Scientist: The target is a DUF2922 domain-containing protein from Youngiibacter, possibly just one domain of it, and the binder is a nanobody.

Target sequence: MNSLSMVFVNKAGRNSTVRIPKVRTDVTELEIQELMNLLITKNVLFEGDQELESIDSAVITRQETMAV

Starting nanobody: QVQLVESGGGLVQAGGSLRLACIASGRTSEINLTAWFRQAPGKEREFVAAILGILGITYYGESVKGRFTISRDNAKNTVYLQMNRLKPEDTAVYFCAAAKKFTRSYYRPERYDFWGQGTQVTVSS

Predicted structure:
């Protein structure tokens, strides 16, 4: 299971993270970049000074369940 | 590194058209935003147009909207600026610029990581 954390800078100059709990294992950097471009451009998640301004970074975190 | 080379500048009469090209080389997969700026003698660099990401969302400066069109040919790593109905006020050195990260402040030159050397456009009356 892979989760995606997308880190932005908002209009207040603070980091703002949007997380998707389950993403495909083959998701590419270009697909993530395009999603982040879209989230900034459409500006649908936040209001006021919390609105997304720029891209900071993205991290994929891998979690596996072990049968014991 | 990314290298940008502009071409297509020249002398044209008012009302005419030119097409500028910005050819990118090197690590071009790092580019998220490509833009054109222009600078007339004694003036600050002015935002002209930008194209964002693979989906190709475009932005235009108010003074060129409706006359200029930015486009991209991904197979050639080239961004074009089609300039129609040119005016003497469009006379400037035109620069191609590229950024790795998108920002809503795309009109600010300091947000761009890579720059070409510029191409002269001269519009005679």
């Amino acid at each position: 299971m892979n989760s995606l954390s997308m880190v932005f800078v908002n209009k207040a100059g603070r980091n703002s993270t949007v997380r998707i709990p389950k993403v495909r294992t083959d998701v590419t950097e270009l697909e993530i970049q395009e999603l982040m471009n879209l989230l900034i451009t459409k500006n649908v998640l936040f209001e006021g000074d919390q609105e997304l301004e720029s891209i900071d970074s993205a991290v994929i975190t891998r979690q596996e369940t072990m049968a014991v | 590194q990314v290298q940008l080379v502009e071409s297509g500048g020249g002398l044209v009469q008012a009302g005419g058209s030119l097409r500028l090209a910005c050819i990118a080389s090197g690590r071009t997969s790092e580019i998220n935003l490509t833009a054109w700026f222009r600078q007339a003698p004694g003036k600050e660099r002015e935002f002209v147009a930008a194209i964002l990401g693979i989906l190709g969302i475009t932005y235009y400066g108010e003074s060129v909207k409706g006359r200029f069109t930015i486009s991209r040919d991904n197979a050639k790593n080239t961004v074009y600026l089609q300039m129609n109905r040119l005016k003497p006020e469009d006379t400037a050195v035109y620069f191609c610029a590229a950024a790795k990260k998108f920002t809503r402040s795309y009109y600010r030159p300091e947000r761009y990581d890579f720059w070409g050397q510029g191409t002269q456009v001269t519009v005679s009356s």

What is the site like?

Colleague: It combines a helical face, running from target Glu29 to Thr41, with a strand from Glu53 to Asp56, and both carry acidic side chains. The nanobody's CDR1 and CDR2 loops meet the helix, while CDR3 lies along the strand and reaches across to the helix. Numbering is sequential along each chain, with no antibody scheme. All structures and binding effects here come from evaluating computer models, so none is a measurement.

Scientist: Is Tyr59Met/Ser105Thr an upgrade over the starting design?

Colleague: No, it's a large predicted downgrade. Binder Tyr59 in CDR2 only grazes target Thr41, while Ser105 in CDR3 hydrogen-bonds to target Glu53. Threonine keeps the hydroxyl but adds a methyl that might hinder that bond. The variant has no reliable pose, so its contacts are unknown and either mutation could be responsible.

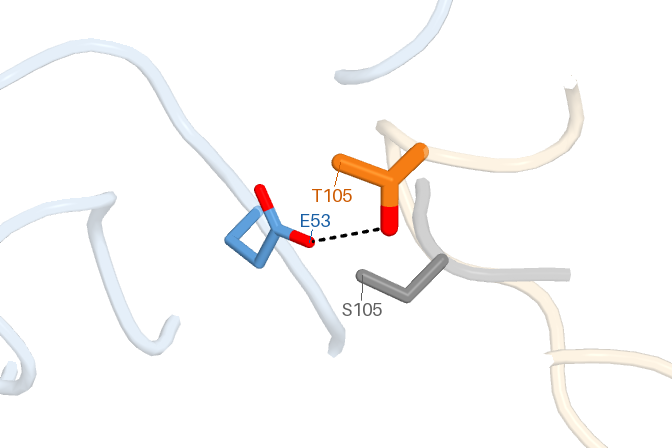
Ser105Thr near target Glu53, with the old side chain in gray, the new one in orange and target residues in blue. Only one of the repeated predictions is pictured each time, with dashes for its possible hydrogen bonds; the text follows the consensus of the predictions, so the two can differ.

Scientist: How does Leu55Glu/Phe102Leu compare with the best design so far, still the starting one?

Colleague: It probably underperforms by a wide margin, and its placement is uncertain. Binder Leu55 makes a backbone hydrogen bond to target Glu34, so glutamate here could bring two negative charges together. Binder Phe102 rests against target Asn37 and Ile40 and pairs backbones with Ile55. Leucine may fill that space less well.

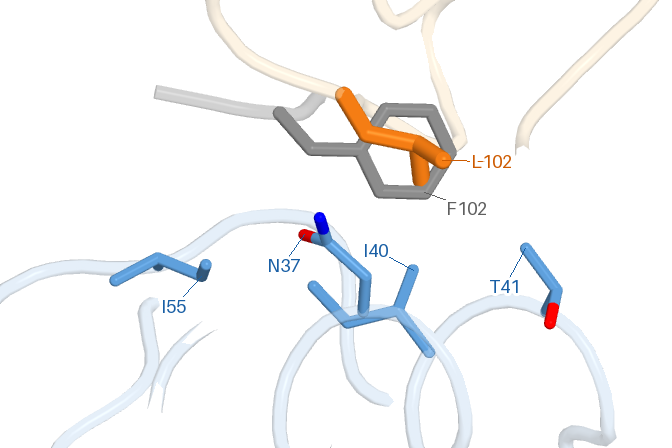
Phe102Leu with target Asn37, Ile40, Thr41 and Ile55.

Scientist: What's Gly53Tyr/Tyr59Ala likely to do to binding?

Colleague: Diminish it sharply, according to the prediction, which finds no convincing pose. Binder Gly53 in CDR2 just brushes target Glu34 and Asn37, and there may be no room for a ring. Alanine at 59 also removes a ring that could support the loop.

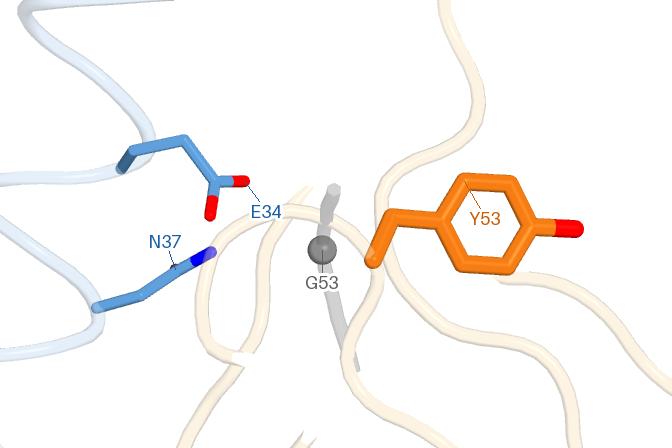
Gly53Tyr laid onto the earlier design's pose, beside target Glu34 and Asn37.

Scientist: Is Asn32Gln/Ile54Leu an upgrade?

Colleague: No, it's computed to be a steep downgrade. Binder Asn32 in CDR1 hydrogen-bonds to target Gln33 and Asn37. Binder Ile54 sits against target Leu30 and Glu34, and its backbone bonds to Glu34. Both mutations preserve the chemistry but alter reach or branching. No dependable pose emerges, which suggests that exact shape matters in at least one place.

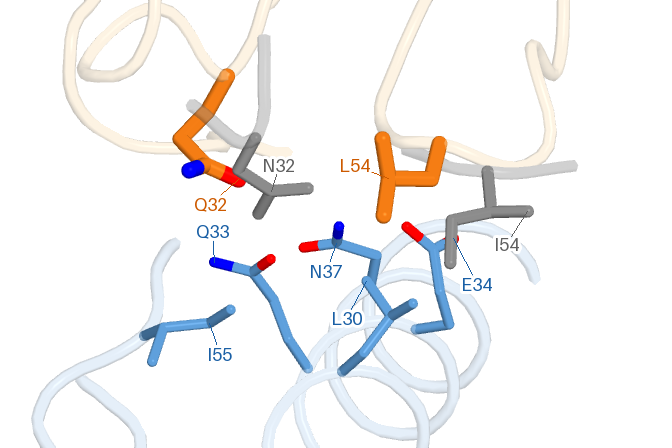
Asn32Gln and Ile54Leu with target Leu30, Gln33, Glu34 and Asn37.

Scientist: How does Ile57Phe measure up?

Colleague: It probably falls far short of the best design so far. Binder Ile57 in CDR2 leans on target Thr41, and with phenylalanine the model cannot settle on a pose. Both are hydrophobic, so I infer that the broad, flat ring fits less well than the compact, branched chain.

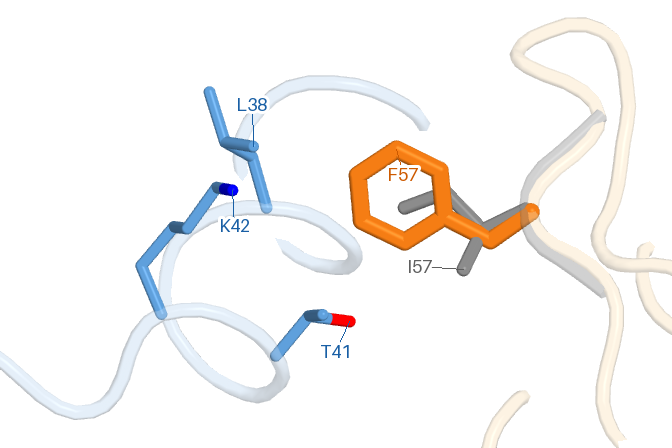
Ile57Phe laid onto the earlier design's pose, near target Leu38, Thr41 and Lys42.

Scientist: What's Asn32Gly/Phe102Tyr likely to do?

Colleague: Greatly weaken predicted binding, leaving no trustworthy pose. Glycine removes the binder amide that bonds to target Gln33 and Asn37. Tyrosine adds a hydroxyl to the ring lying against target Asn37 and Ile40, where it might lack space or a partner. The two effects can't be separated.

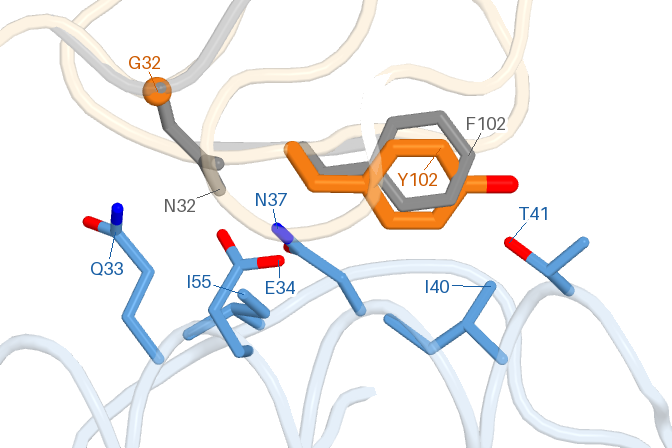
Phe102Tyr and Asn32Gly laid onto the earlier design's pose, with target Gln33, Asn37, Ile40 and Ile55.

Scientist: Is Asn32Lys an upgrade?

Colleague: No, it's a major predicted downgrade, with no clear docking position. Asparagine can both donate and accept hydrogen bonds, which suits the target's Gln33 and Asn37 amides. Lysine is longer, charged and only donates. Together with the glutamine and glycine variants, this suggests the position favors a short amide.

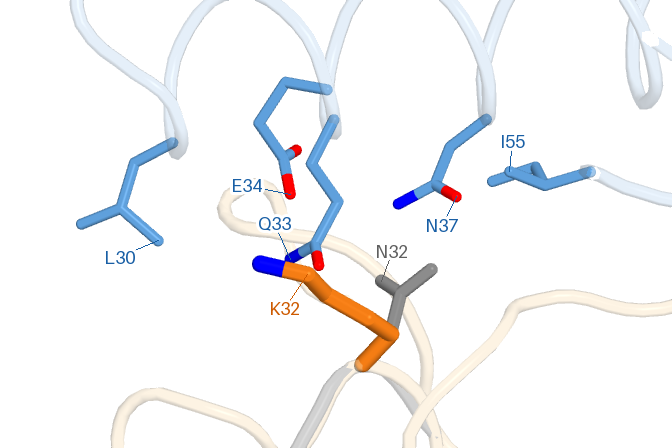
Asn32Lys laid onto the earlier design's pose, near target Gln33, Glu34 and Asn37.

Scientist: How does Leu55Arg/Thr103Lys compare with the best design so far?

Colleague: It probably does much worse. Binder Leu55 bonds through its backbone to target Glu34, and Thr103 in CDR3 hydrogen-bonds to target Glu53. Positive charges near those acids sound attractive, yet no credible pose appears. Replacing threonine's short hydroxyl may be costly, or arginine may fit poorly.

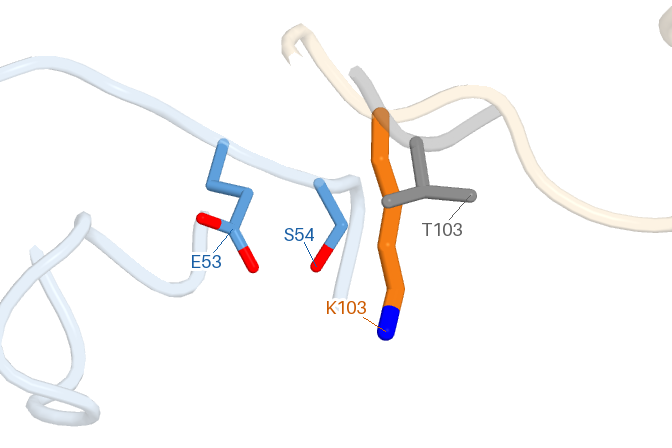
Thr103Lys beside target Glu53 and Ser54.

Scientist: What's Ser29Thr/Tyr59Arg likely to do?

Colleague: It's expected to diminish binding heavily, and the pose is unresolved. Binder Ser29 in CDR1 has only a glancing contact with target Leu30, as does Tyr59 with target Thr41, so contacts don't explain this. All three Tyr59 replacements fare badly, but each comes with another mutation.

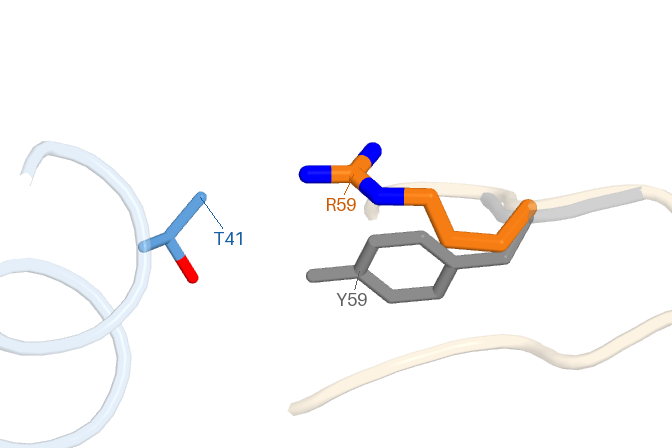
Tyr59Arg laid onto the earlier design's pose, near target Thr41.

Scientist: Is Gly53Phe an upgrade?

Colleague: No, the prediction is a severe downgrade without a reliable pose. This isolates binder position 53 and agrees with the tyrosine variant. A ring may crowd target Glu34 and Asn37, or the loop may need a backbone bend that glycine makes most easily.

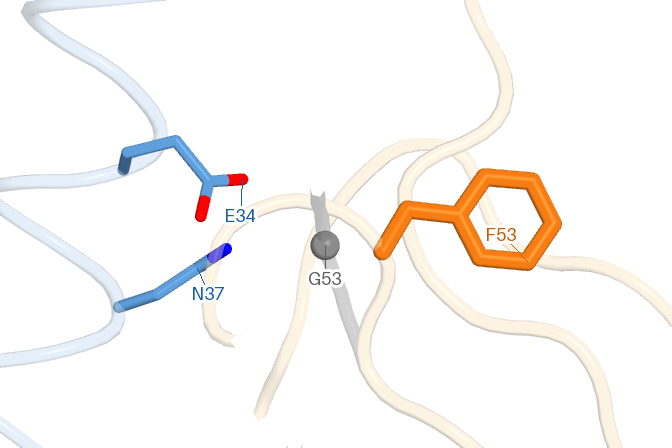
Gly53Phe laid onto the earlier design's pose, beside target Glu34 and Asn37.

Scientist: How does Ile54Tyr/Ser105Asn fare?

Colleague: It probably trails the best design so far by a long way. Tyrosine puts a large ring where binder Ile54 nestles against target Leu30 and Glu34. Asparagine changes the geometry of the group that bonds to target Glu53. With no settled pose, I can't say which matters.

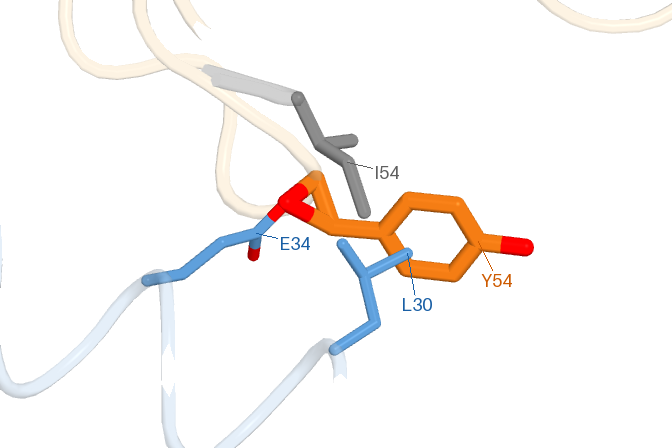
Ile54Tyr with target Leu30 and Glu34.

Scientist: What's Leu52Ser/Ile57Tyr likely to do?

Colleague: Cut predicted binding drastically, with the pose left in doubt. Binder Leu52 in CDR2 covers target Asn37, and serine offers much less surface. Tyrosine at 57 brings a ring toward target Thr41, as phenylalanine does, so it may share that poor fit.

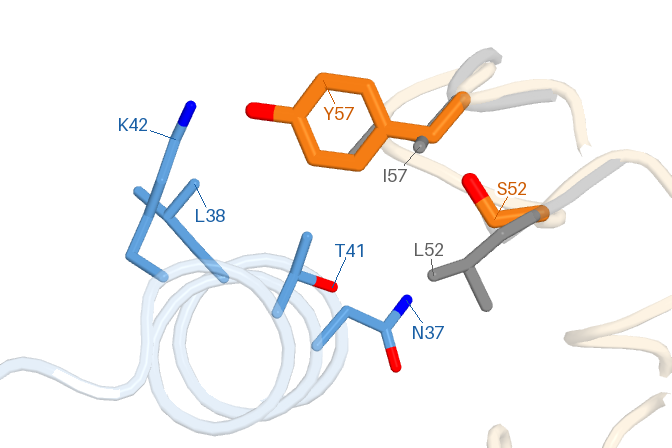
Ile57Tyr and Leu52Ser laid onto the earlier design's pose, with target Asn37, Leu38, Thr41 and Lys42.

Scientist: Is Leu52Asn/Lys101Phe an upgrade?

Colleague: No, it's modelled as a large downgrade and can't be placed reliably. Binder Lys101 in CDR3 lies against target Ile55 and hydrogen-bonds to the backbone of Asp56. Phenylalanine could supply packing, but its side chain cannot make that bond. Asparagine at 52 also makes the surface facing target Asn37 polar.

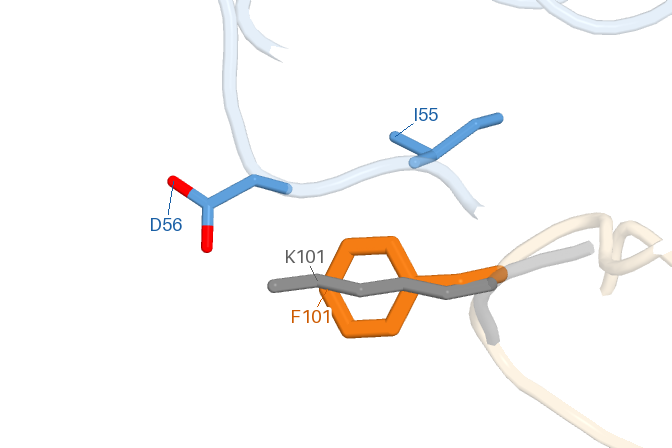
Lys101Phe laid onto the earlier design's pose, beside target Ile55 and Asp56.

Scientist: How does Ile31Met/Ile57Ser compare with the best design so far?

Colleague: It probably underperforms badly, with no well-defined pose. Binder Ile31 in CDR1 hardly reaches target Gln33, whereas Ile57 rests on target Thr41. Serine gives up most of that hydrophobic bulk. Both larger and smaller residues at 57 appear in poor variants, though only phenylalanine stands alone.

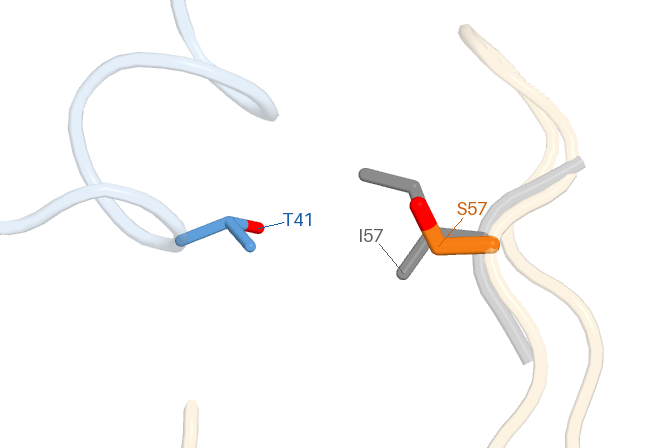
Ile57Ser laid onto the earlier design's pose, near target Thr41.

Scientist: What's Leu55Lys likely to do?

Colleague: Likely enhance predicted binding, so this becomes the best design so far. The contacts don't explain it. Binder Lys55 only skims target Glu34, without the earlier backbone bond. Binder Ile57 also loses its packing on target Thr41, and binder Arg104 comes near the like-charged target Lys11. A general attraction to the acidic helix may help, but the arginine variant, with its second mutation, leaves open whether charge alone is enough.

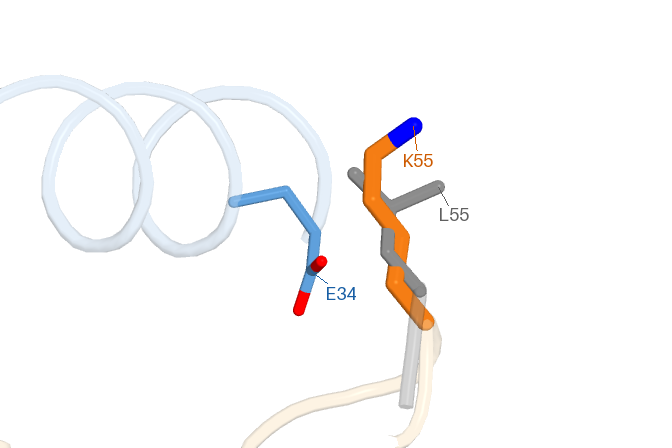
Leu55Lys beside target Glu34.

Scientist: With Lys55 carried forward, is Gly53Asn/Phe102Trp an upgrade?

Colleague: No, it's a big predicted downgrade, lacking a believable pose. Binder Phe102 now touches target Asn37, Ile40 and Thr41 while pairing backbones with Ile55, and tryptophan may be too large there. Asparagine also adds a side chain at binder position 53, where glycine may be needed.

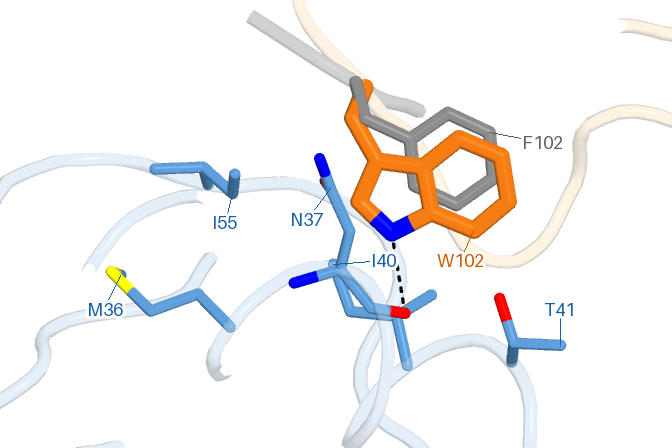
Phe102Trp with target Met36, Asn37, Ile40, Thr41 and Ile55.

Scientist: How does Thr103Tyr/Ser105Asn measure up?

Colleague: It probably lags far behind the best design so far, and its docking is unclear. Binder Thr103 and Ser105 both hydrogen-bond to target Glu53, and Thr103 also touches target Ser54. The replacements can donate hydrogen bonds too, but their greater reach may misplace them without adding any attraction of opposite charges.

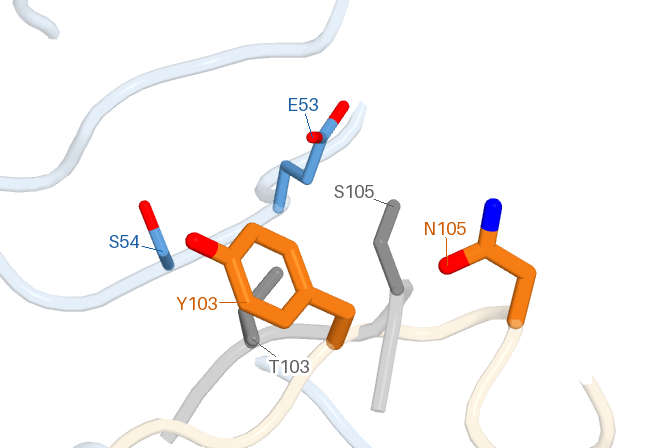
Thr103Tyr and Ser105Asn beside target Glu53 and Ser54.

Scientist: What's Ser105Lys/Arg111Tyr likely to do?

Colleague: Likely strengthen binding in the model, and both mutations are kept. Binder Lys105 trades serine's hydrogen bonds for packing and a salt bridge with target Glu53, while binder Thr103 loses its bond to that acid. Position 111 in CDR3 goes from grazing Glu53 to having no stable target contact. The salt bridge is a plausible cause and is something threonine and asparagine can't offer, though neither mutation is isolated.

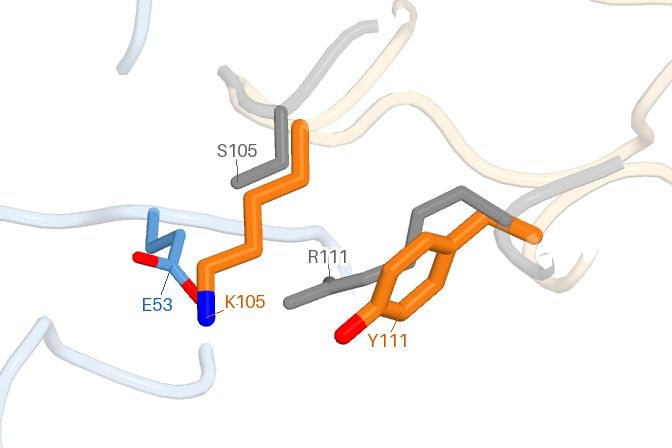
Ser105Lys and Arg111Tyr with target Glu53.

Scientist: Is Ile31Arg/Arg104Lys an upgrade over that design?

Colleague: Yes, it's a predicted upgrade, and both are retained. Binder Arg31 loses the faint touch on target Gln33. Binder Lys104 keeps the packing on target Ile40 and Glu53 and the backbone pairing with Glu53. It gives up arginine's bonds to the Ile40 and Thr41 backbone, and sits near the positive target Lys11.

The gains appear in CDR1. Binder Thr28 meets target Leu30, and Ser29 touches and hydrogen-bonds to target Glu29, although binder Asn32 loses its bond to Gln33. That rearrangement may outweigh the losses, but neither mutation can be credited alone.

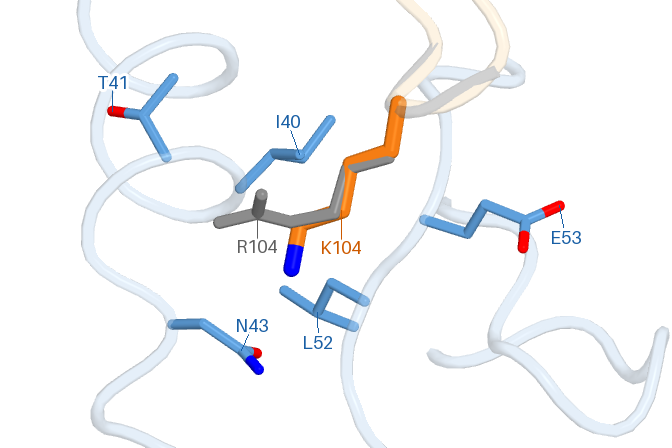
Arg104Lys with target Ile40, Thr41, Asn43, Leu52 and Glu53.

Scientist: Which design comes out best overall?

Colleague: The one with Ile31Arg/Leu55Lys/Arg104Lys/Ser105Lys/Arg111Tyr. It is predicted to bind far better than the start, with a confidently modelled interface.

Final nanobody: QVQLVESGGGLVQAGGSLRLACIASGRTSERNLTAWFRQAPGKEREFVAAILGIKGITYYGESVKGRFTISRDNAKNTVYLQMNRLKPEDTAVYFCAAAKKFTKKYYRPEYYDFWGQGTQVTVSS

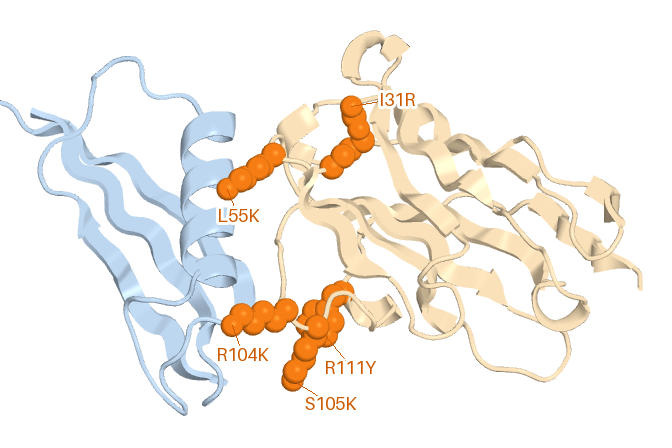
The whole final complex, with the target in pale blue, the binder in pale orange and side chains that differ from the start as orange spheres.

Scientist: So what does this target want from a binder?

Colleague: Along the strand, the predictions favor backbone pairing, from binder Phe102 to target Ile55 and from Lys104 to Glu53. They favor a phenylalanine ring against target Asn37, Ile40, Thr41 and Ile55, with binder Lys101 reaching the Asp56 backbone and a compact Thr103 against Ser54.

On the helix, they favor small polar residues, with binder Ser29 at target Glu29 and Asn32 at Gln33 and Asn37. Aliphatic side chains supply the packing: binder Leu52 on Asn37, and Ile54 on Leu30 and Glu34.

Well-placed lysines suit the acids. In the final model, binder Lys105 forms a salt bridge with target Glu53, and the unchanged Lys100 forms one with Glu29. Lys55 is favored too, though its bond to Glu34 there is through the backbone.

The clearest things to avoid are rings at binder positions 53 and 57 and lysine at 32, so positive charge is not welcome everywhere. Replacing Leu52, Ile54, Tyr59, Lys101, Phe102 or Thr103 also looks risky, although that evidence comes only from paired mutations.